# Recognition of an HNH nuclease domain-containing protein by a nanobody

A proline in a surface loop of the target sits among aromatic side chains from the nanobody. Beside it lie helices that mix leucine and alanine with charged residues. The target is an HNH nuclease domain-containing protein from Rhodospirillales, and the sequence may represent just one domain.

Target: MDERKLKPGDPKLLAISQQGRCFYCGEPVGAKATYDHFIPQCYGGIDDIANIVLSHRRCNILKGDRLPTPDEIDSFLTLRRNARLPVWPPILALADAEEGEEWIVVARAVAAEGGWKG

Starting nanobody: QVQLVESGGGMVQPGGSLRLSCAASGFTFSDYAMSWVRRAPGKGPEWVSTIYWGDDFIYYADSVKGRFTISRDNAKNTLYLQMNSLKPEDTALYYCARITFSGGWREAFSHWGQGTQVTVSS

This is the structural model for those sequences.
């Protein structure tokens, strides 16, 4: 993640929202926390706090470029609602997507074009 | 009861500008993220832009970046969309929507106005 795209204070907001814990494994992060694109950039994910989670470097590497699972999307939305932090609106389209290959196609279309299914 | 009333639509030539407004009532406006959504003829709804409670959290669909500007006036309970460099593909019914964080689109955008028509043609 290119830290030049995060605003001053964004790292603190993320840490508070996640109680200092890695999004993926739930264990405390240290000073070497990483900032992972929730929707990967290869699928059009934006470089903004609305699309960033705090994680361990190892957990980030293990996640790679996969799209988030339905459980991860639910956790993301819950954390952001509770912390009053933004959600990049295309992530809401993934919450409605059917499981499997179809939601991967939906995520790419929404992220690239800004649309969603009503 | 939540009410959202859009205005400012009309007919304009390509390259023109319009400013949409959305008057909100029945809820604490400053507590909610607000969006503009549009529906072109024969198409489903398309997200245009969202502005959150903090002034630093503004997002645009790629198709409108650099041309449209979303803003809000919490003292007047009003949401705005300044639309510049309008194109024929911007022709649509534009809706103001209040966002609640829940599951997917349907739950997140549960409250909409009646819409205001924007028509861009020669």
């Amino acid at each position: 993640m290119d830290e030049r795209k995060l605003k001053p204070g964004d790292p603190k907001l993320l840490a508070i929202s996640q109680q200092g814990r890695c999004f993926y494994c739930g264990e405390p992060v240290g000073a070497k926390a990483t900032y992972d694109h929730f929707i990967p950039q290869c699928y059009g994910g934006i470089d903004d706090i609305a699309n960033i989670v705090l994680s361990h470097r190892r957990c980030n590497i293990l996640k790679g470029d996969r799209l988030p699972t339905p459980d991860e999307i639910d956790s993301f939305l819950t954390l952001r609602r509770n912390a009053r932090l933004p959600v990049w609106p295309p992530i809401l389209a993934l919450a409605d997507a059917e499981e499997g290959e179809e939601w991967i196609v939906v995520a790419r279309a929404v992220a690239a074009e800004g649309g969603w299914k009503g | 009861q939540v009410q959202l009333v859009e205005s400012g639509g009309g007919m304009v030539q390509p390259g023109g500008s319009l400013r949409l407004s959305c008057a909100a009532s029945g809820f604490t406006f400053s507590d909610y993220a607000m969006s503009w959504v549009r529906r072109a003829p024969g198409k489903g709804p398309e997200w245009v832009s969202t502005i959150y409670w903090g002034d630093d959290f503004i997002y645009y669909a790629d198709s409108v970046k650099g041309r449209f500007t979303i803003s809000r006036d919490n003292a007047k309970n009003t949401l705005y969309l300044q639309m510049n460099s309008l194109k024929p593909e911007d022709t649509a019914l534009y809706y103001c929507a209040r966002i609640t964080f829940s599951g997917g689109w349907r739950e997140a955008f549960s409250h909409w106005g009646q819409g205001t028509q924007v028509t861009v043609s020669s």

All structures and binding effects here are model predictions, and experiments might show otherwise. Numbering runs sequentially along each chain, without an antibody scheme.

The proline is target P86, and around it are Y52, F57 and Y59 of the binder's CDR2 loop. CDR3 stretches from target R81 to L92 and D96, while framework W47 rests against target P89 and P90. Each mutant is made from and compared with the incumbent, the best design so far.

## 1. Y59F

Y59F is predicted to be damaging, and the starting design remains the incumbent. The CDR2 tyrosine lies against target I46, D48, A50 and P86 and forms a hydrogen bond to D48. Phenylalanine, lacking the hydroxyl, gives up D48 and P86 and meets target W88 and P89 instead. Binder R106 gains a salt bridge to target E98, but the new contacts apparently do not repay the losses.

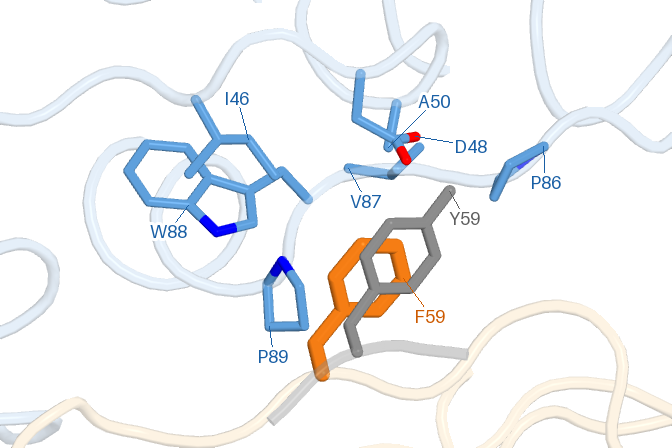
Y59F is shown with the old side chain in gray, the new one in orange, and target residues including I46, D48, P86 and P89 in blue. Throughout, dashed lines are the polar contacts of just the one model drawn; only those that persist from model to model count as bonds in the text.

## 2. F101I

Predicted binding is improved by F101I, which is carried forward. In CDR3, isoleucine keeps the phenylalanine's contacts with target R81 and V87, reaches L77, and adds a backbone hydrogen bond to R81. Binder Y59 also gains target P89. The smaller, branched side chain probably fits closer to the helix, outweighing losses elsewhere that include the salt bridge from binder R106 to target D96.

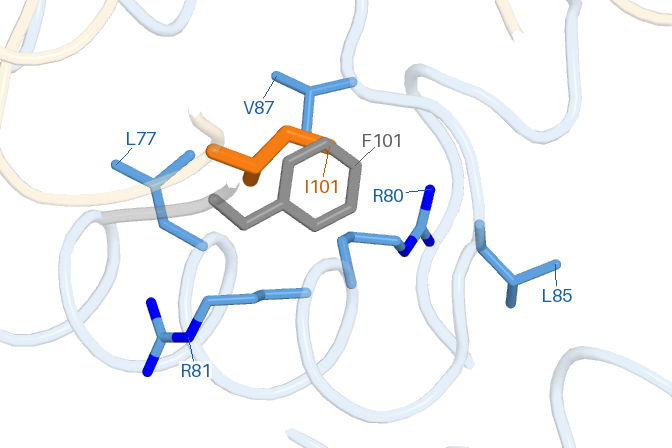
F101I is shown among target L77, R80, R81, L85 and V87.

## 3. W105F

W105F is predicted to be tolerated, with no clear gain, so the incumbent stands. The CDR3 tryptophan touches target P89, L92 and A93, with backbone hydrogen bonds to L92 and D96. Phenylalanine finds no lasting partner. The pose shifts, however, bringing binder W53 against target L85 and binder F109 against target L92, which may compensate.

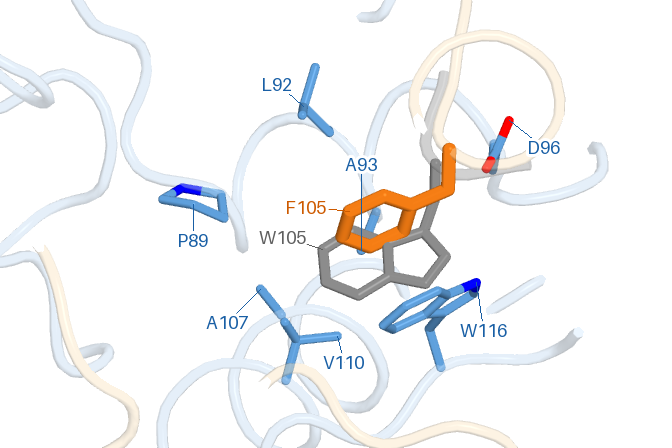
W105F is shown with target residues including P89, L92, A93 and D96.

## 4. Y52L

The Y52L mutant is a far poorer predicted binder and is set aside. In the incumbent, this CDR2 tyrosine covers target P86 and V87 and forms a hydrogen bond to the V87 backbone. With leucine, the nanobody cannot be placed reliably on the target. A plausible reason is that leucine supplies hydrophobic bulk without the flat ring or its hydroxyl.

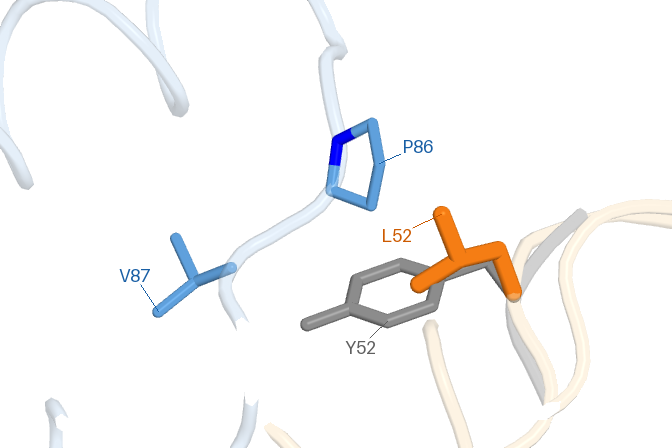
Y52L is overlaid on the incumbent's pose beside target P86 and V87.

## 5. Y52K

Predicted binding is greatly reduced by Y52K, and tyrosine stays. Again no dependable pose emerges, so new contacts cannot be described. Lysine can donate a hydrogen bond, but its flexible, charged side chain is presumably a poor substitute for a rigid ring that lies on target P86 and directs a donor toward V87.

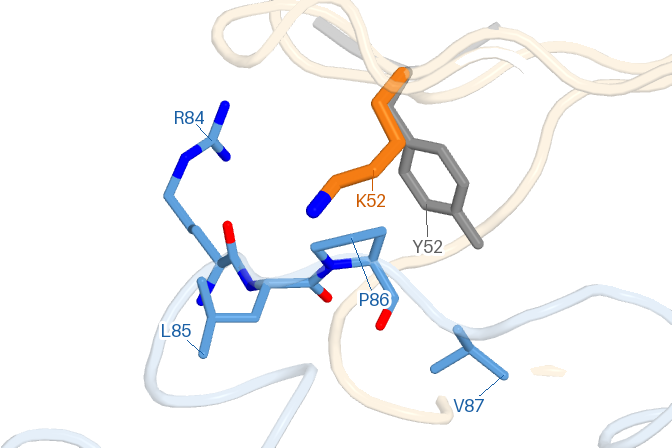
Y52K is overlaid on the incumbent's pose near target R84, L85, P86 and V87.

## 6. W105R

W105R leaves predicted binding essentially unchanged and is not adopted. In a shifted pose, arginine exchanges the tryptophan's contacts around target L92 for P70, A95 and E98, forming a salt bridge to E98 and a main-chain hydrogen bond with D96. Binder F109 again meets target L92. Since tryptophan, phenylalanine and arginine fare alike, the interface seems able to rearrange around this position.

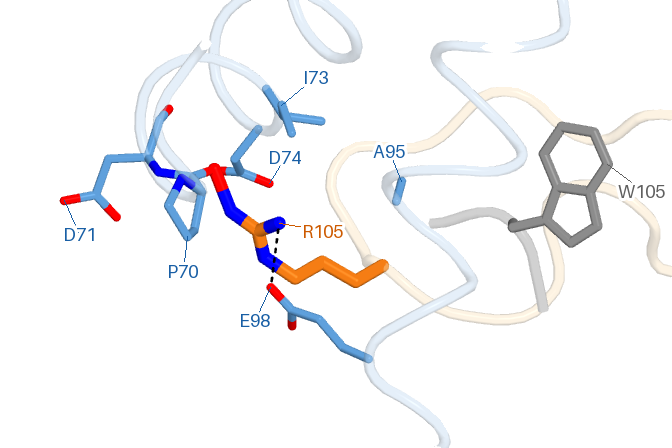
W105R is shown near target P70, A95 and E98, with the old binder superposed on the new pose.

## 7. F57R

F57R is predicted to be advantageous, and this mutant becomes the incumbent. The CDR2 phenylalanine lies against target I49 and P86. Arginine keeps P86 and forms a salt bridge to target D10, although it also approaches the positive charge of target K7. The pose moves and binder F109 leaves target W116. The new charge pair probably outweighs both the repulsion and the lost nonpolar contact.

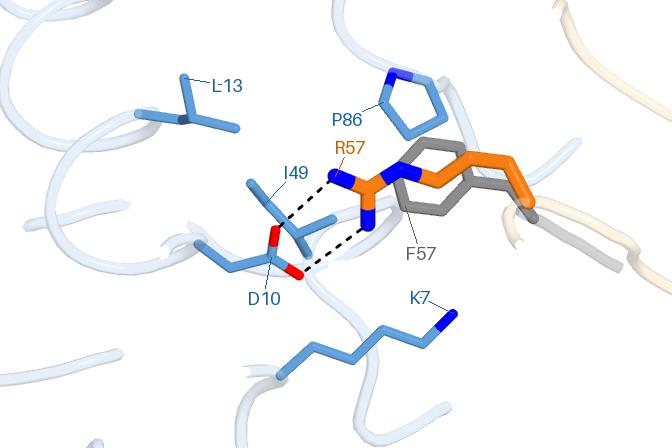
F57R is shown with target K7, D10, L13, I49 and P86.

## 8. G104L

G104L gives a poorer predicted binder, so the incumbent is retained. The CDR3 glycine only grazes target L92, A95 and D96. Leucine makes no persistent contact in the altered pose, and binder W105 loses its backbone hydrogen bond to target D96. In this setting, the added bulk appears to disturb the loop without finding a surface to rest on.

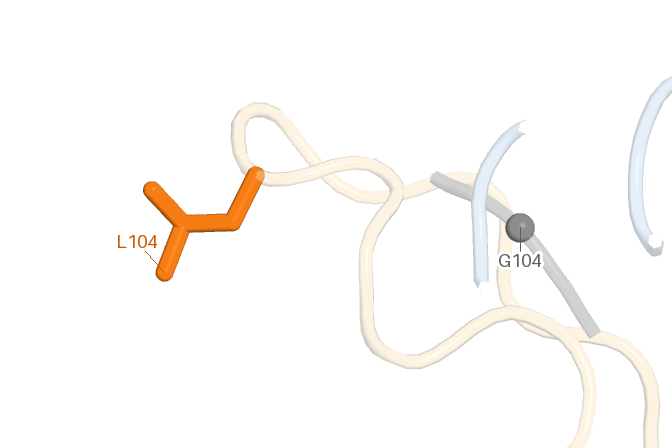
G104L is shown with the old binder superposed on the new pose and no target residue near enough to draw.

## 9. A108N

With A108N, predicted binding is improved, and the mutation is kept. Alanine at this CDR3 position touches only target L92. Asparagine preserves that contact and extends to target D96, making both side-chain and backbone hydrogen bonds. The pose adjusts, and binder W105 leaves target A93. A small amide seems well suited to this boundary between a nonpolar patch and a carboxylate.

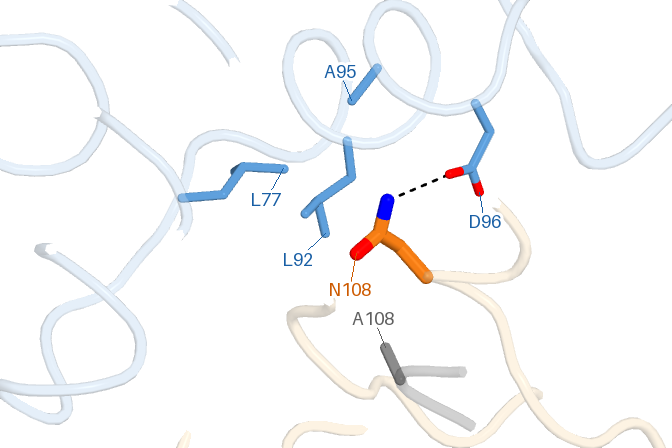
A108N is shown beside target L77, L92, A95 and D96.

## 10. W53Q

W53Q is predicted to be damaging and is dropped. The CDR2 tryptophan leans on target R84 and L85, whereas glutamine holds no stable contact. A broad indole can cover leucine and the long side chain of arginine, and the narrower, polar glutamine probably cannot replace that surface.

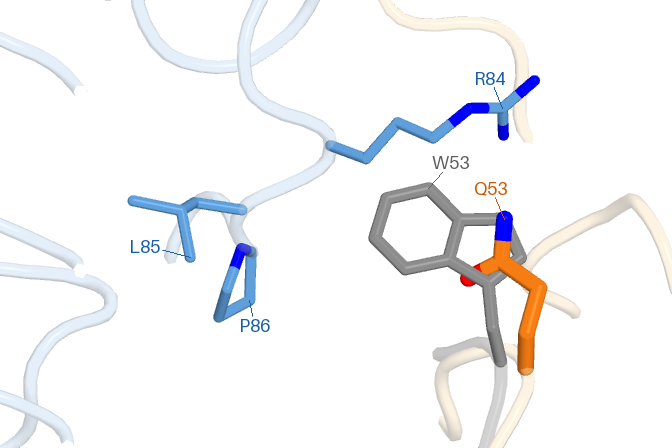
W53Q is shown next to target R84, L85 and P86.

## 11. N108L

Predicted binding is reduced by N108L, so asparagine remains. Leucine still touches target L92 but loses the contact and hydrogen bonds with D96. Both alanine and leucine reach L92 and both fare worse than asparagine, which suggests that its advantage comes from polar pairing more than from size.

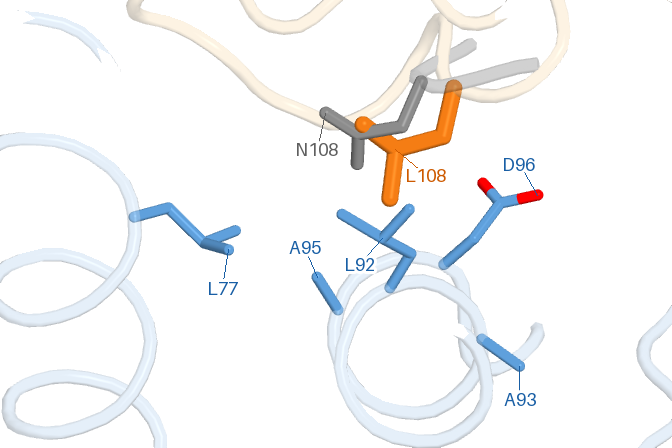
N108L is shown with target L77, L92, A93, A95 and D96.

## 12. Y52M

Y52M is predicted to be severely damaging, and the incumbent holds. Methionine maintains contact with target P86 but loses V87, including the hydrogen bond to its backbone. The nanobody shifts, and binder Y59 parts from target P89. Nonpolar contact with the proline alone appears insufficient to do the tyrosine's work.

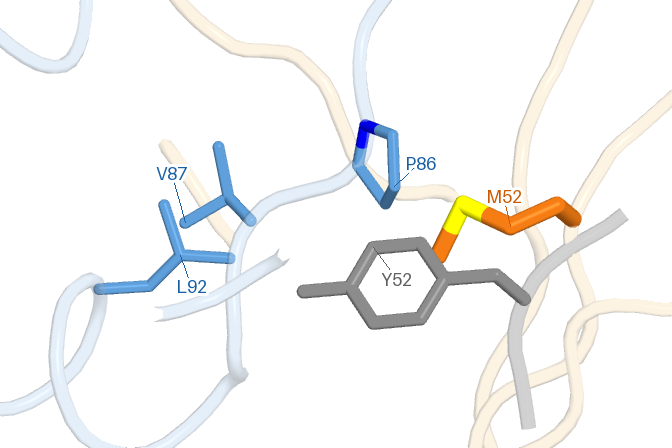
Y52M is shown beside target P86, V87 and L92.

## 13. S102F

The S102F mutant is a poorer predicted binder and is not retained. The CDR3 serine makes only glancing contact with target R81, while phenylalanine settles against it. That gain comes with a changed pose in which binder Y59 loses target P89. Accommodating the ring may therefore cost more across the interface than it earns locally.

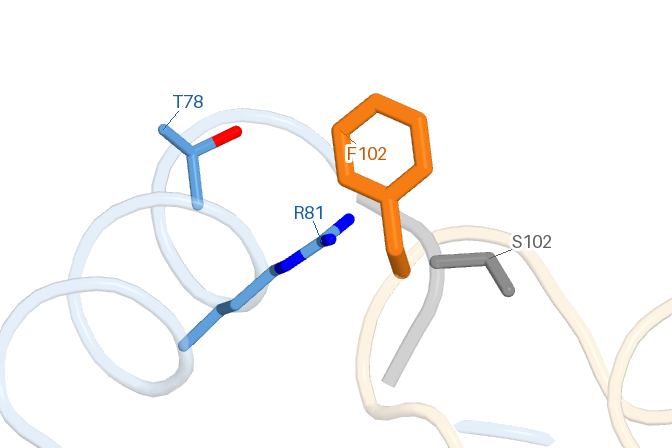
S102F is shown near target T78 and R81.

## 14. F109E

F109E reduces predicted binding, leaving the incumbent in place. The CDR3 phenylalanine rests on target L92, but glutamate has no consistent partner, and binder I101 loses target L77. A salt bridge forms between binder R106 and target D96 without rescuing the mutant. A carboxylate is probably ill suited to a nonpolar patch with an acidic border.

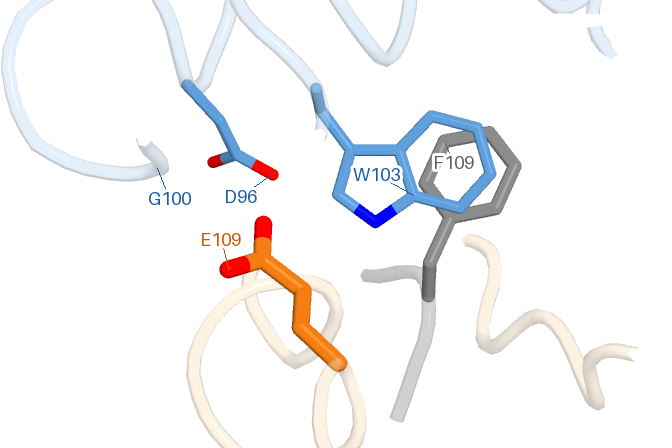
F109E is shown with target D96, G100 and W103, with the old binder superposed on the new pose.

## 15. Y52N

Y52N yields a much poorer predicted binder and is discarded. Asparagine sustains none of the tyrosine's contacts with target P86 and V87. The pose changes, and binder Y59 again loses target P89. The amide can form hydrogen bonds but is probably too short here. Like leucine, lysine and methionine, it lacks the tyrosine's combination of a ring and a distant hydroxyl.

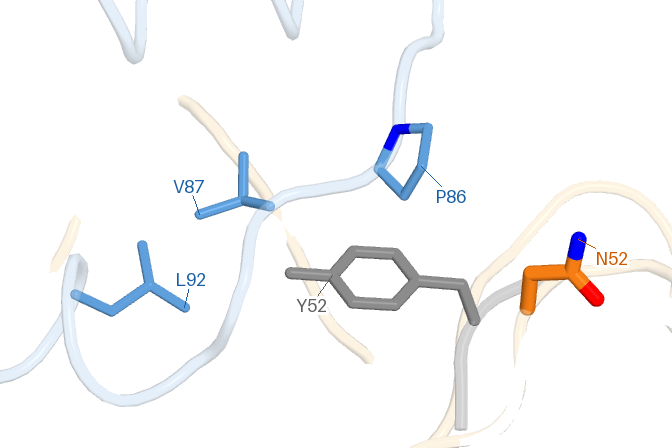
Y52N is shown with target P86, V87 and L92.

## 16. G104L

Made in the present incumbent, G104L is predicted to be advantageous and is adopted. Glycine now lies at the fringe of target D74, L77 and A95. As the pose shifts, leucine nestles among target P70, I73, D74, A95 and W116, with a backbone hydrogen bond to D74. Further backbone hydrogen bonds link binder S102 to target R81 and binder W105 to target A95, while binder F109 gains target A93.

The same mutation is predicted to be damaging in mutant 8, which differs from this one only in lacking A108N. The asparagine's hold on target D96 probably positions CDR3 so that leucine can reach a largely hydrophobic pocket.

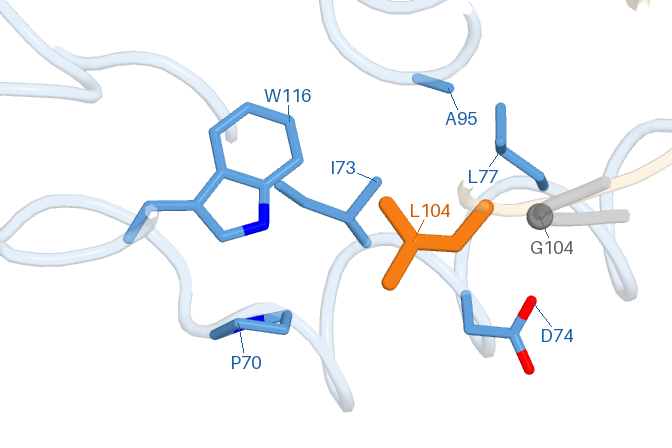
G104L is shown among target P70, I73, D74, L77, A95 and W116.

## The final design

The best design overall is F57R+F101I+G104L+A108N. It is a far better predicted binder than the starting nanobody, and its interface is modelled with confidence.

Final nanobody: QVQLVESGGGMVQPGGSLRLSCAASGFTFSDYAMSWVRRAPGKGPEWVSTIYWGDDRIYYADSVKGRFTISRDNAKNTLYLQMNSLKPEDTALYYCARITISGLWRENFSHWGQGTQVTVSS

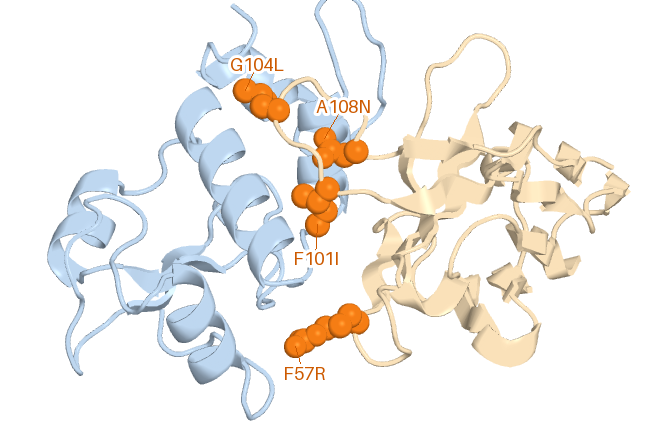
The final complex is shown with the target in pale blue, the binder in pale orange, and side chains that differ from the start as orange spheres.

## What the target wants from a binder

In CDR2, the predictions most strongly favor tyrosine at 52, covering target P86 and bonding to the V87 backbone. They also favor tryptophan at 53 against target R84, arginine at 57 opposite target D10, and tyrosine at 59 with its hydroxyl available to target D48.

In CDR3, they favor branched, aliphatic isoleucine at 101 between target L77, R81 and V87, an amide at 108 for target D96, and phenylalanine at 109 against target L92. Leucine at 104 is favored only alongside N108, while position 105 accepts either aromatic residue or arginine. The binder's framework also meets target P89, P90, W103 and I104 in the final model, though no mutant tests those framework positions.

The predictions argue against replacing binder Y52, removing the hydrogen-bonding groups at 59 or 108, trading the rings at 53 or 109 for glutamine or glutamate respectively, and adding a bulky ring at 102. Across this site, they favor nonpolar contact joined to a well-placed hydrogen bond or salt bridge over hydrophobic bulk alone.